The target is a DUF4214 domain-containing protein from Klebsiella, or possibly one domain of it: MRYDIKEKYLKIHLIKTTYKTLLGRPADSDGLKNYLNAIANKSLAESAELLNSSLMHSDEFIAFTKSRMSSDKFSYTPQALRKVRTSS

The starting binder is an antibody Fv: VH: QVHLEESGGGLVKPGGSLRLSCVASGFTFDSFSMSWIRQAPGKGLEWLSYITGLLGLTSNADSMKGRFTISRDNARSSLYLQVHSLRVEDTAVYYCARLAAGGKNPNSPFQHWGQGTLVTVSS VL: QSALTQPPSASGTPGQRVTISCSGSSSNNNIFSFHWYQQLPGTAPKLLIYSNNKRPSGVPDRFSGSRSGTSASLAISGLRSEDEADYYCAALDLDKRQWVFGTGTKVTVL

In silico complex, binder last:
């Protein structure tokens, strides 16, 4: 019984950390509930694998990753951005 | 307006190969995951494969192993399914589908579907 | 093994409530949420319910979904003749990252 409470706490922390790492945001309440249910009978290692795989295949991860890549790409100033820079 | 148009179906002999295509319009193609789903005449829906946008991560049904390959060409806004070693039981309408844009759920549904392309495998 | 079992048929008269079950096995703890699709005769499927109980724009509120554990249910209240169609549940198996469709239910309006 004591281990069940400690394990659940570690799984909550794992979910929250994975959301922050892969999606750049805190886990929402539905995400937390649904992933806790899906990993209830898994080891922490299995839980981490499921969470990373599931979130990396999500469309939200695609959008987050694309946003980060676009920021890096605009460190090289395209010609269109030169027209927008502070001419007012 | 999202539009998906499948093509490349037809009559083929057992053991043959086909390449199914799906041309997409009305959305930023590389931002969306895409899927192939089939339906044999008078039967239910069978999921075959998906491919994520941007990174092109894939997953396949066990029934496809080694015979079907999903791919995409983001520059041409096109999704493909290469089909080898066709069998009579592969006779079906093959649908192209786009997964929904992301809410907070990582499990996006198939929001937009094409009209399907018929593959008939017969001697 | 991921299987989603639905009754093969369901029927009702206009105005009645029809429910369709979608039963996963006990080994399906790894489902995030359920979706439902409607397929009218001779057409491609359409998304009807997503994330267990949410309706896309344009789907009437007489369609509702619910989930309990590894099972889901679709309800059609105020049944109309245009609801005569095949209905499929679907879920993603998070371990295998594979989608599974339910076996399908033909709804007949008497």
């Amino acid at each position: 019984m004591r281990y069940d409470i400690k394990e659940k706490y570690l799984k909550i922390h794992l979910i929250k950390t994975t959301y922050k790492t892969l999606l750049g945001r805190p886990a929402d309440s539905d995400g937390l509930k649904n992933y806790l249910n899906a990993i209830a009978n898994k080891s922490l290692a299995e839980s981490a694998e499921l969470l990373n795989s599931s979130l990396m295949h999500s469309d939200e991860f695609i959008a987050f990753t694309k946003s980060r890549m676009s920021s890096d790409k605009f460190s090289y100033t395209p010609q269109a951005l030169r027209k927008v820079r502070t001419s007012s | 307006q999202v539009h998906l148009e499948e093509s490349g179906g037809g009559l083929v002999k057992p053991g043959g190969s086909l390449r199914l295509s799906c041309v997409a319009s009305g959305f930023t193609f590389d931002s969306f995951s895409m899927s192939w789903i089939r339906q044999a005449p008078g039967k239910g829906l069978e999921w075959l494969s998906y491919i994520t946008g941007l990174l092109g991560l894939t997953s396949n049904a066990d029934s496809m192993k080694g015979r079907f390959t999903i791919s995409r060409d983001n520059a041409r806004s096109s999704l493909y399914l290469q089909v080898h070693s066709l069998r009579v039981e592969d006779t079906a309408v093959y649908y192209c589908a786009r997964l929904a844009a992301g809410g907070k759920n990582p499990n996006s549904p198939f929001q937009h579907w094409g009209q399907g392309t018929l593959v008939t495998v017969s001697s | 093994q991921s299987a989603l079992t639905q009754p093969p048929s369901a029927s009702g008269t206009p105005g009645q409530r029809v429910t369709i079950s979608c039963s996963g096995s006990s080994s399906n703890n790894n489902i995030f949420s359920f979706h439902w699709y409607q397929q009218l005769p001779g057409t491609a499927p359409k998304l009807l319910i997503y994330s267990n109980n949410k309706r896309p724009s344009g789907v009437p509120d007489r369609f509702s979904g619910s989930r309990s554990g590894t099972s889901a249910s679709l309800a059609i209240s105020g049944l109309r003749s245009e609801d005569e169609a095949d209905y499929y549940c679907a879920a993603l198996d998070l371990d295998k990252r594979q989608w599974v469709f339910g076996t399908g239910t033909k709804v007949t309006v008497l």

The site is mostly helical. VH surrounds the target's H57 and reaches I62 and K66, while VL covers N34, Y35 and the loop residue K42. Binder residues always carry VH or VL here, with sequential numbering along each chain, and unprefixed residues belong to the target. All the structures and binding outcomes below are computed, not measured. Each candidate is compared with the parent sequence, the best design so far.

What does VH S31D do in CDR-H1? It comes out level in the prediction, so the parent sequence stays. A hydrogen bond to K66 becomes a salt bridge, which may add little because VH D30 already pairs with that lysine.

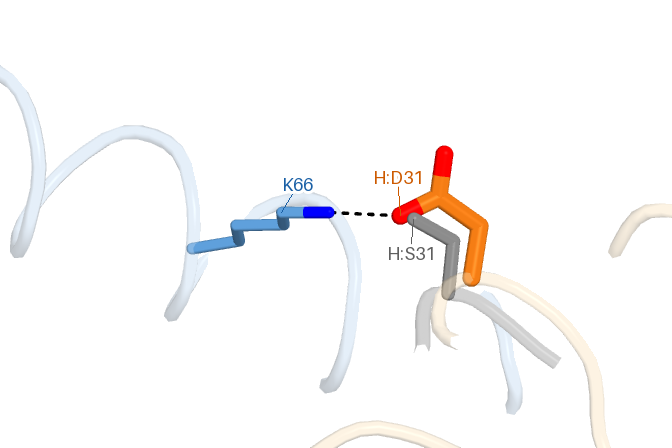
VH S31D beside K66, with the old side chain in gray, the new one in orange and the target in blue. Here and below, any dashes link polar atoms that lie close in one sampled model; the text counts only contacts that most of the models share.

How do VH A100L and VH A101P fare in CDR-H3? Predicted stability is about the same, and neither is kept. Both alanines only graze D59. The leucine does no more, and the proline makes no lasting contact.

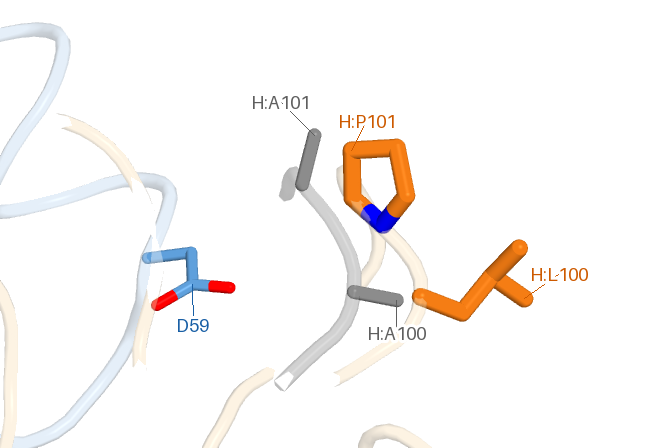
VH A100L and VH A101P with the target's D59.

What about VH N105G, further along that loop? This edit is predicted to stabilize the complex and joins the parent sequence. The asparagine has no steady partner, whereas the glycine makes a backbone hydrogen bond to E60, although VH P106 loses its packing against Y35 and L55. Glycine's flexibility may let the backbone turn toward E60.

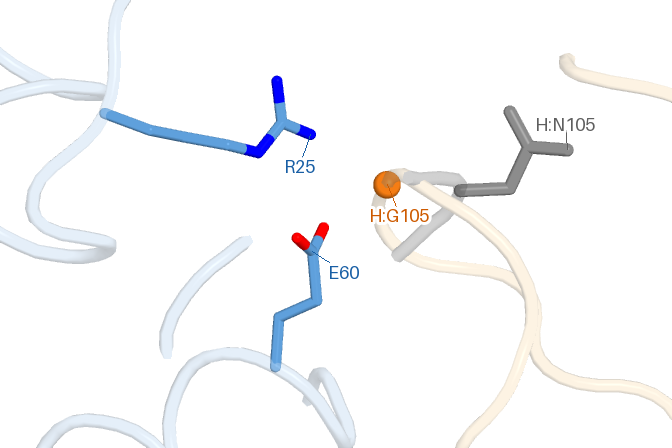
VH N105G with the target's R25 and E60.

What happens with VL F32S in CDR-L1? The candidate comes out far behind in the prediction and is dropped. The phenylalanine lies against G31 and N34, a surface serine is probably too small to cover. No reliable bound structure emerges, so the new contacts are unknown.

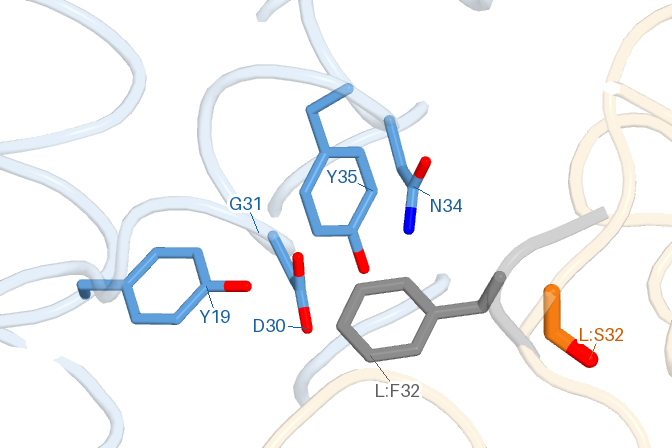
VL F32S overlaid on the parent's pose, with the target's G31, N34 and Y35.

How does CDR-H3 respond to VH L99R with VH P106V? The pair is predicted to stabilize the complex greatly, and both edits carry forward. Arginine forms a salt bridge with D59 where leucine has no steady contact, while valine, like proline, only skims Y35, S54 and S58. A positive charge suits this acidic patch, but replacing proline may also relax the loop, and the effects cannot be separated.

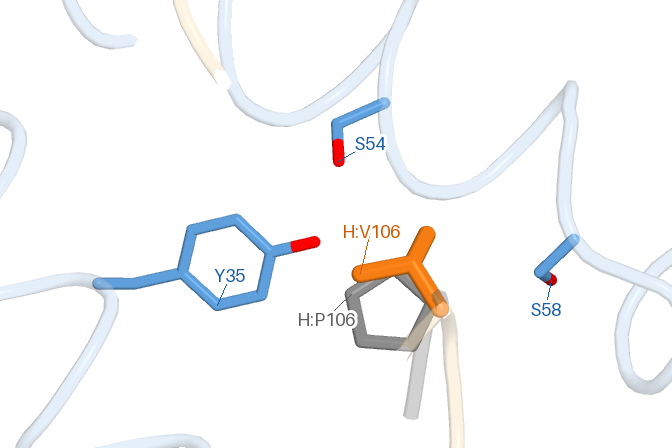
VH P106V with the target's Y35, S54 and S58.

What comes of VL I31Y in CDR-L1 with VL L94P in CDR-L3? This candidate comes out ahead in the prediction and becomes the parent sequence. The tyrosine just reaches N37, and the proline rests on A38 where leucine lay against Y35. VL S33 gains hydrogen bonds to the target's D30 and N34, and VH V106 settles against H57, though the VH R99 salt bridge disappears. The benefit may lie in this wider adjustment.

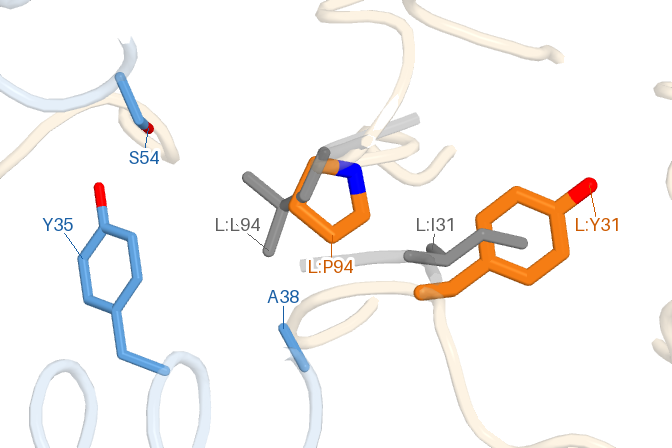
VL L94P and VL I31Y with the target's Y35, A38 and S54.

What does VL F32S do in this background? It is predicted to destabilize the complex sharply and is set aside. The ring's packing against N34 and Y35 is lost, along with hydrogen bonds from VL S33, and the new serine finds no partner. The ring probably also holds its neighbor in place.

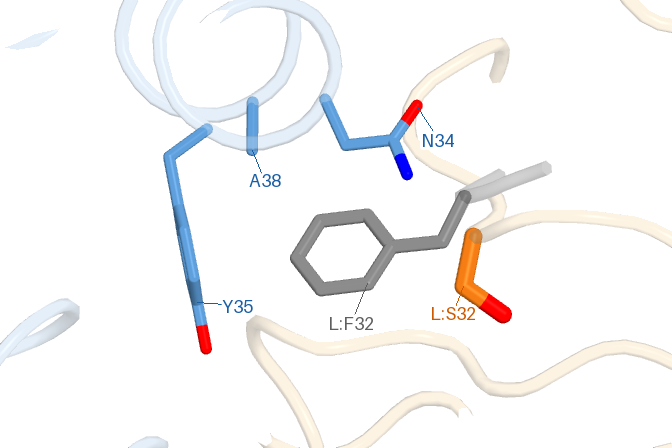
VL F32S with the target's N34, Y35 and A38.

And VL N29Q with VL F32Y, both in CDR-L1? The prediction puts them far behind, so neither stays. Tyrosine keeps the ring's packing and adds a hydrogen bond to S54, but the backbone bond from VL position 29 to N37 goes, as do bonds from VL S33. Either edit could be shifting the loop.

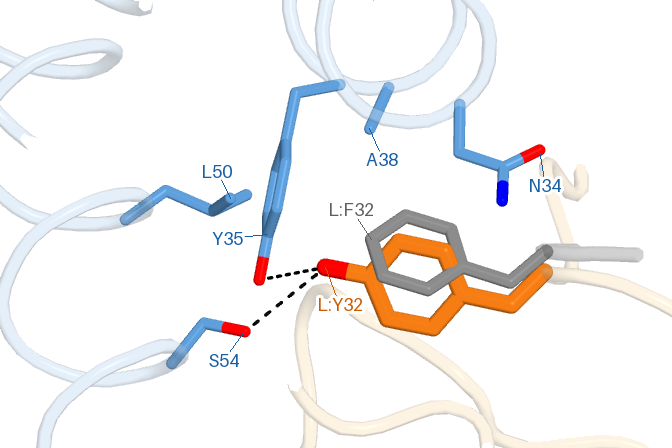
VL F32Y with the target's N34, Y35 and S54.

Where does VH F32R in CDR-H1 land when paired with VH L57F in CDR-H2? It is about level in the prediction, leaving the parent sequence unchanged. Arginine turns a glancing contact with D59 into a salt bridge, and the new phenylalanine touches M56 as well as H57. Lost hydrogen bonds from VH S31 and VH S33 may offset these gains.

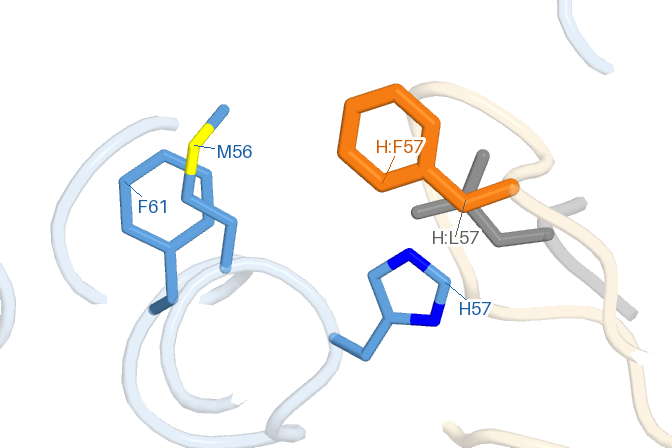
VH L57F with the target's M56, H57 and F61.

What if those positions take VH F32D and VH L57K? These edits are predicted to destabilize the complex strongly and are discarded. Lysine still lies against H57 and aspartate only brushes D59, while VH S31, VH L55 and VH V106 lose contacts. An acid near D59, or a charge replacing leucine against H57, could be responsible.

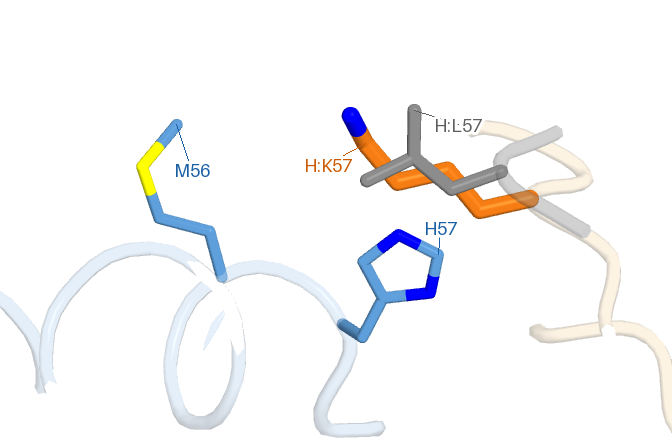
VH L57K with the target's M56 and H57.

How does VH S31E fare in CDR-H1? Predicted stability hardly moves, and serine stays. Glutamate replaces the hydrogen bond to K66 with packing and a salt bridge. As with aspartate, a second acid for this lysine seems to add little.

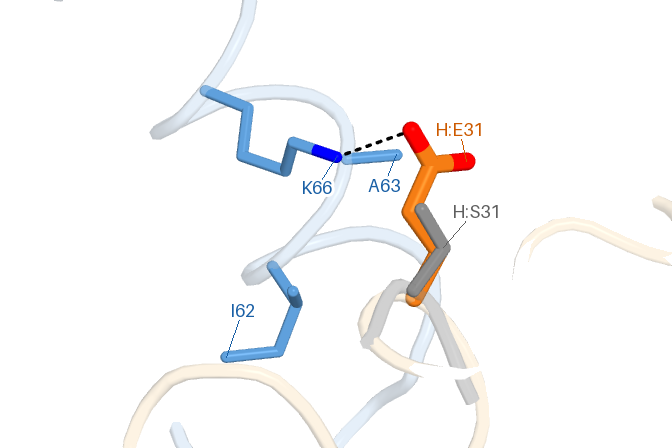
VH S31E with the target's I62, A63 and K66.

What follows from VH L54V in CDR-H2 and VH G103H in CDR-H3? The prediction is roughly a tie, and neither is adopted. Valine keeps the contact with I62 and adds K66, while histidine leans on R25 where glycine only grazed E60. VH K104 and VH V106 lose packing against D28 and H57 respectively, perhaps canceling the gains.

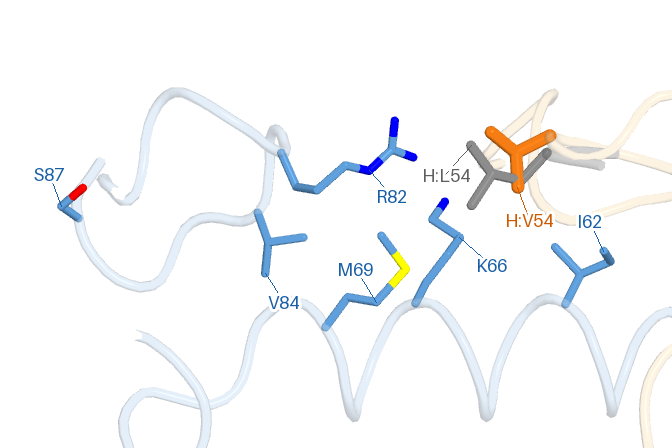
VH L54V with the target's I62, K66 and M69.

What about VH V106D in CDR-H3 with VL P94L in CDR-L3? The candidate comes out behind in the prediction and is not kept. The restored leucine trades A38 for Y35 and L50. Aspartate hydrogen bonds to S54 but gives up valine's packing against H57 and S58, and VL S33 loses bonds too. Partly burying a charge may be costly, though losing the proline could also matter.

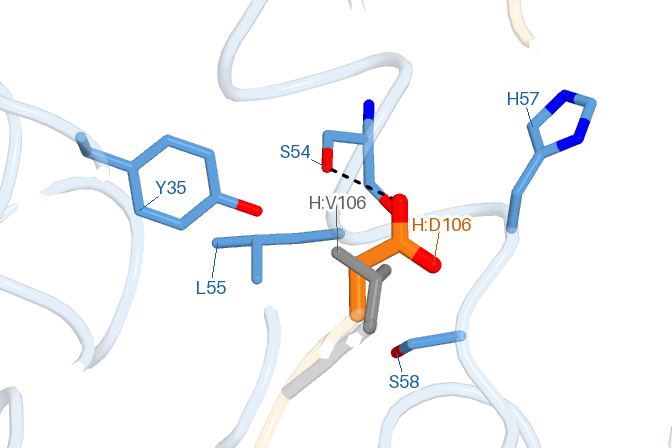
VH V106D with the target's S54, H57 and S58.

How do VH T52E in CDR-H2 and VH G105E in CDR-H3 work out? A large destabilization of the complex is predicted, so the parent sequence stands. VH position 52 leaves H57 for I62. VH position 105 loses its backbone bond to E60 and brings a negative charge near the target's D28 and D30. Repulsion is a plausible cause, but neither edit is tried alone.

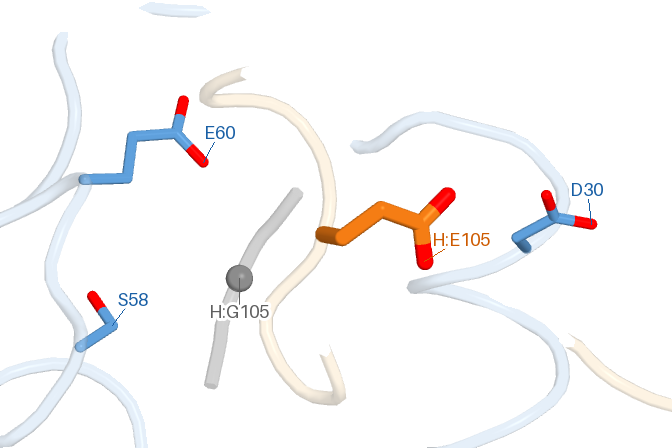
VH G105E with the target's D30, S58 and E60.

What does VH L55F in CDR-H2 do alongside VL F32I in CDR-L1? Together they fall far behind in the prediction and are dropped. The new phenylalanine keeps F61 and I62 but swaps L81 for T65. Isoleucine touches Y35 without covering N34, and VL S33 again loses hydrogen bonds. The resemblance to VL F32S suggests a CDR-L1 problem without proving one.

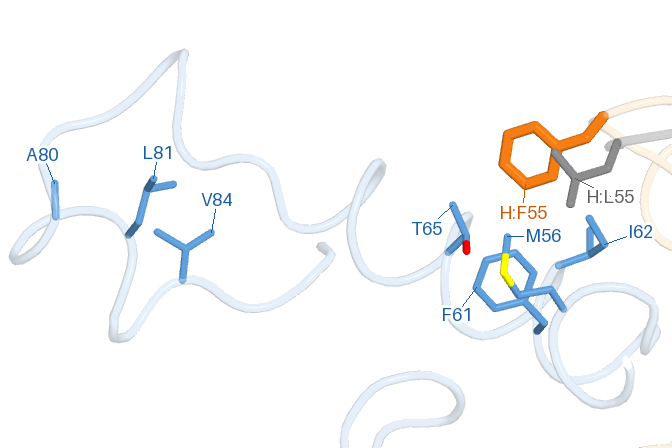
VH L55F with the target's F61, I62, T65 and L81.

What happens with VH A100P in CDR-H3? It comes out even in the prediction and is not retained. Neither residue makes a steady contact with the target, and the loop appears to tolerate the stiffer backbone.

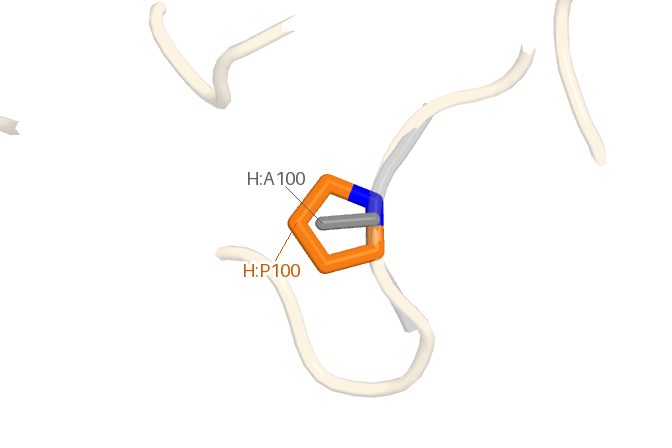
VH A100P, with no target residue close enough to draw.

The best design overall carries VH L99R, VH N105G, VH P106V, VL I31Y and VL L94P. It comes out far ahead of the start in the prediction, with a confidently modelled interface.

Its sequence is: VH: QVHLEESGGGLVKPGGSLRLSCVASGFTFDSFSMSWIRQAPGKGLEWLSYITGLLGLTSNADSMKGRFTISRDNARSSLYLQVHSLRVEDTAVYYCARRAAGGKGVNSPFQHWGQGTLVTVSS VL: QSALTQPPSASGTPGQRVTISCSGSSSNNNYFSFHWYQQLPGTAPKLLIYSNNKRPSGVPDRFSGSRSGTSASLAISGLRSEDEADYYCAALDPDKRQWVFGTGTKVTVL

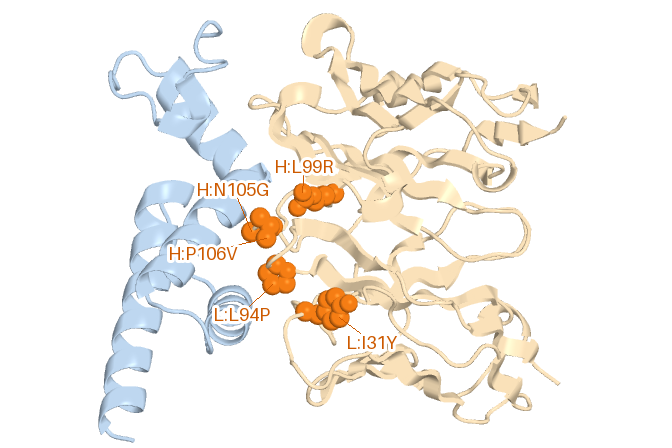
The whole final complex, with the target in pale blue, the binder in pale orange and side chains that differ from the start as orange spheres.

So what does this target want? The predictions most clearly favor phenylalanine at VL position 32, lying against N34 and Y35, with VL S33 hydrogen bonding beside it. Every candidate that replaces this residue falls far behind, although only serine is tried alone. In CDR-H3 they favor glycine at VH position 105, bonding through the backbone to E60. They also favor two pairs whose members cannot be credited separately: basic VH R99 with hydrophobic VH V106, and aromatic VL Y31 with compact VL P94.

Around these, the modelled interface encloses H57 with VH Y50, VH T52, VH L57, VH V106 and VL R97. Leucines at VH positions 54 and 55 cover the hydrophobic patch around I62, while VH D30 and VL D95 supply acids for K66 and K42.

The predictions argue for caution with acids at VH positions 32, 52, 105 and 106, and with lysine at VH position 57, each seen only in a paired candidate that falls behind. They also give little reason to chase salt bridges for their own sake, since several candidates gain one without coming out ahead.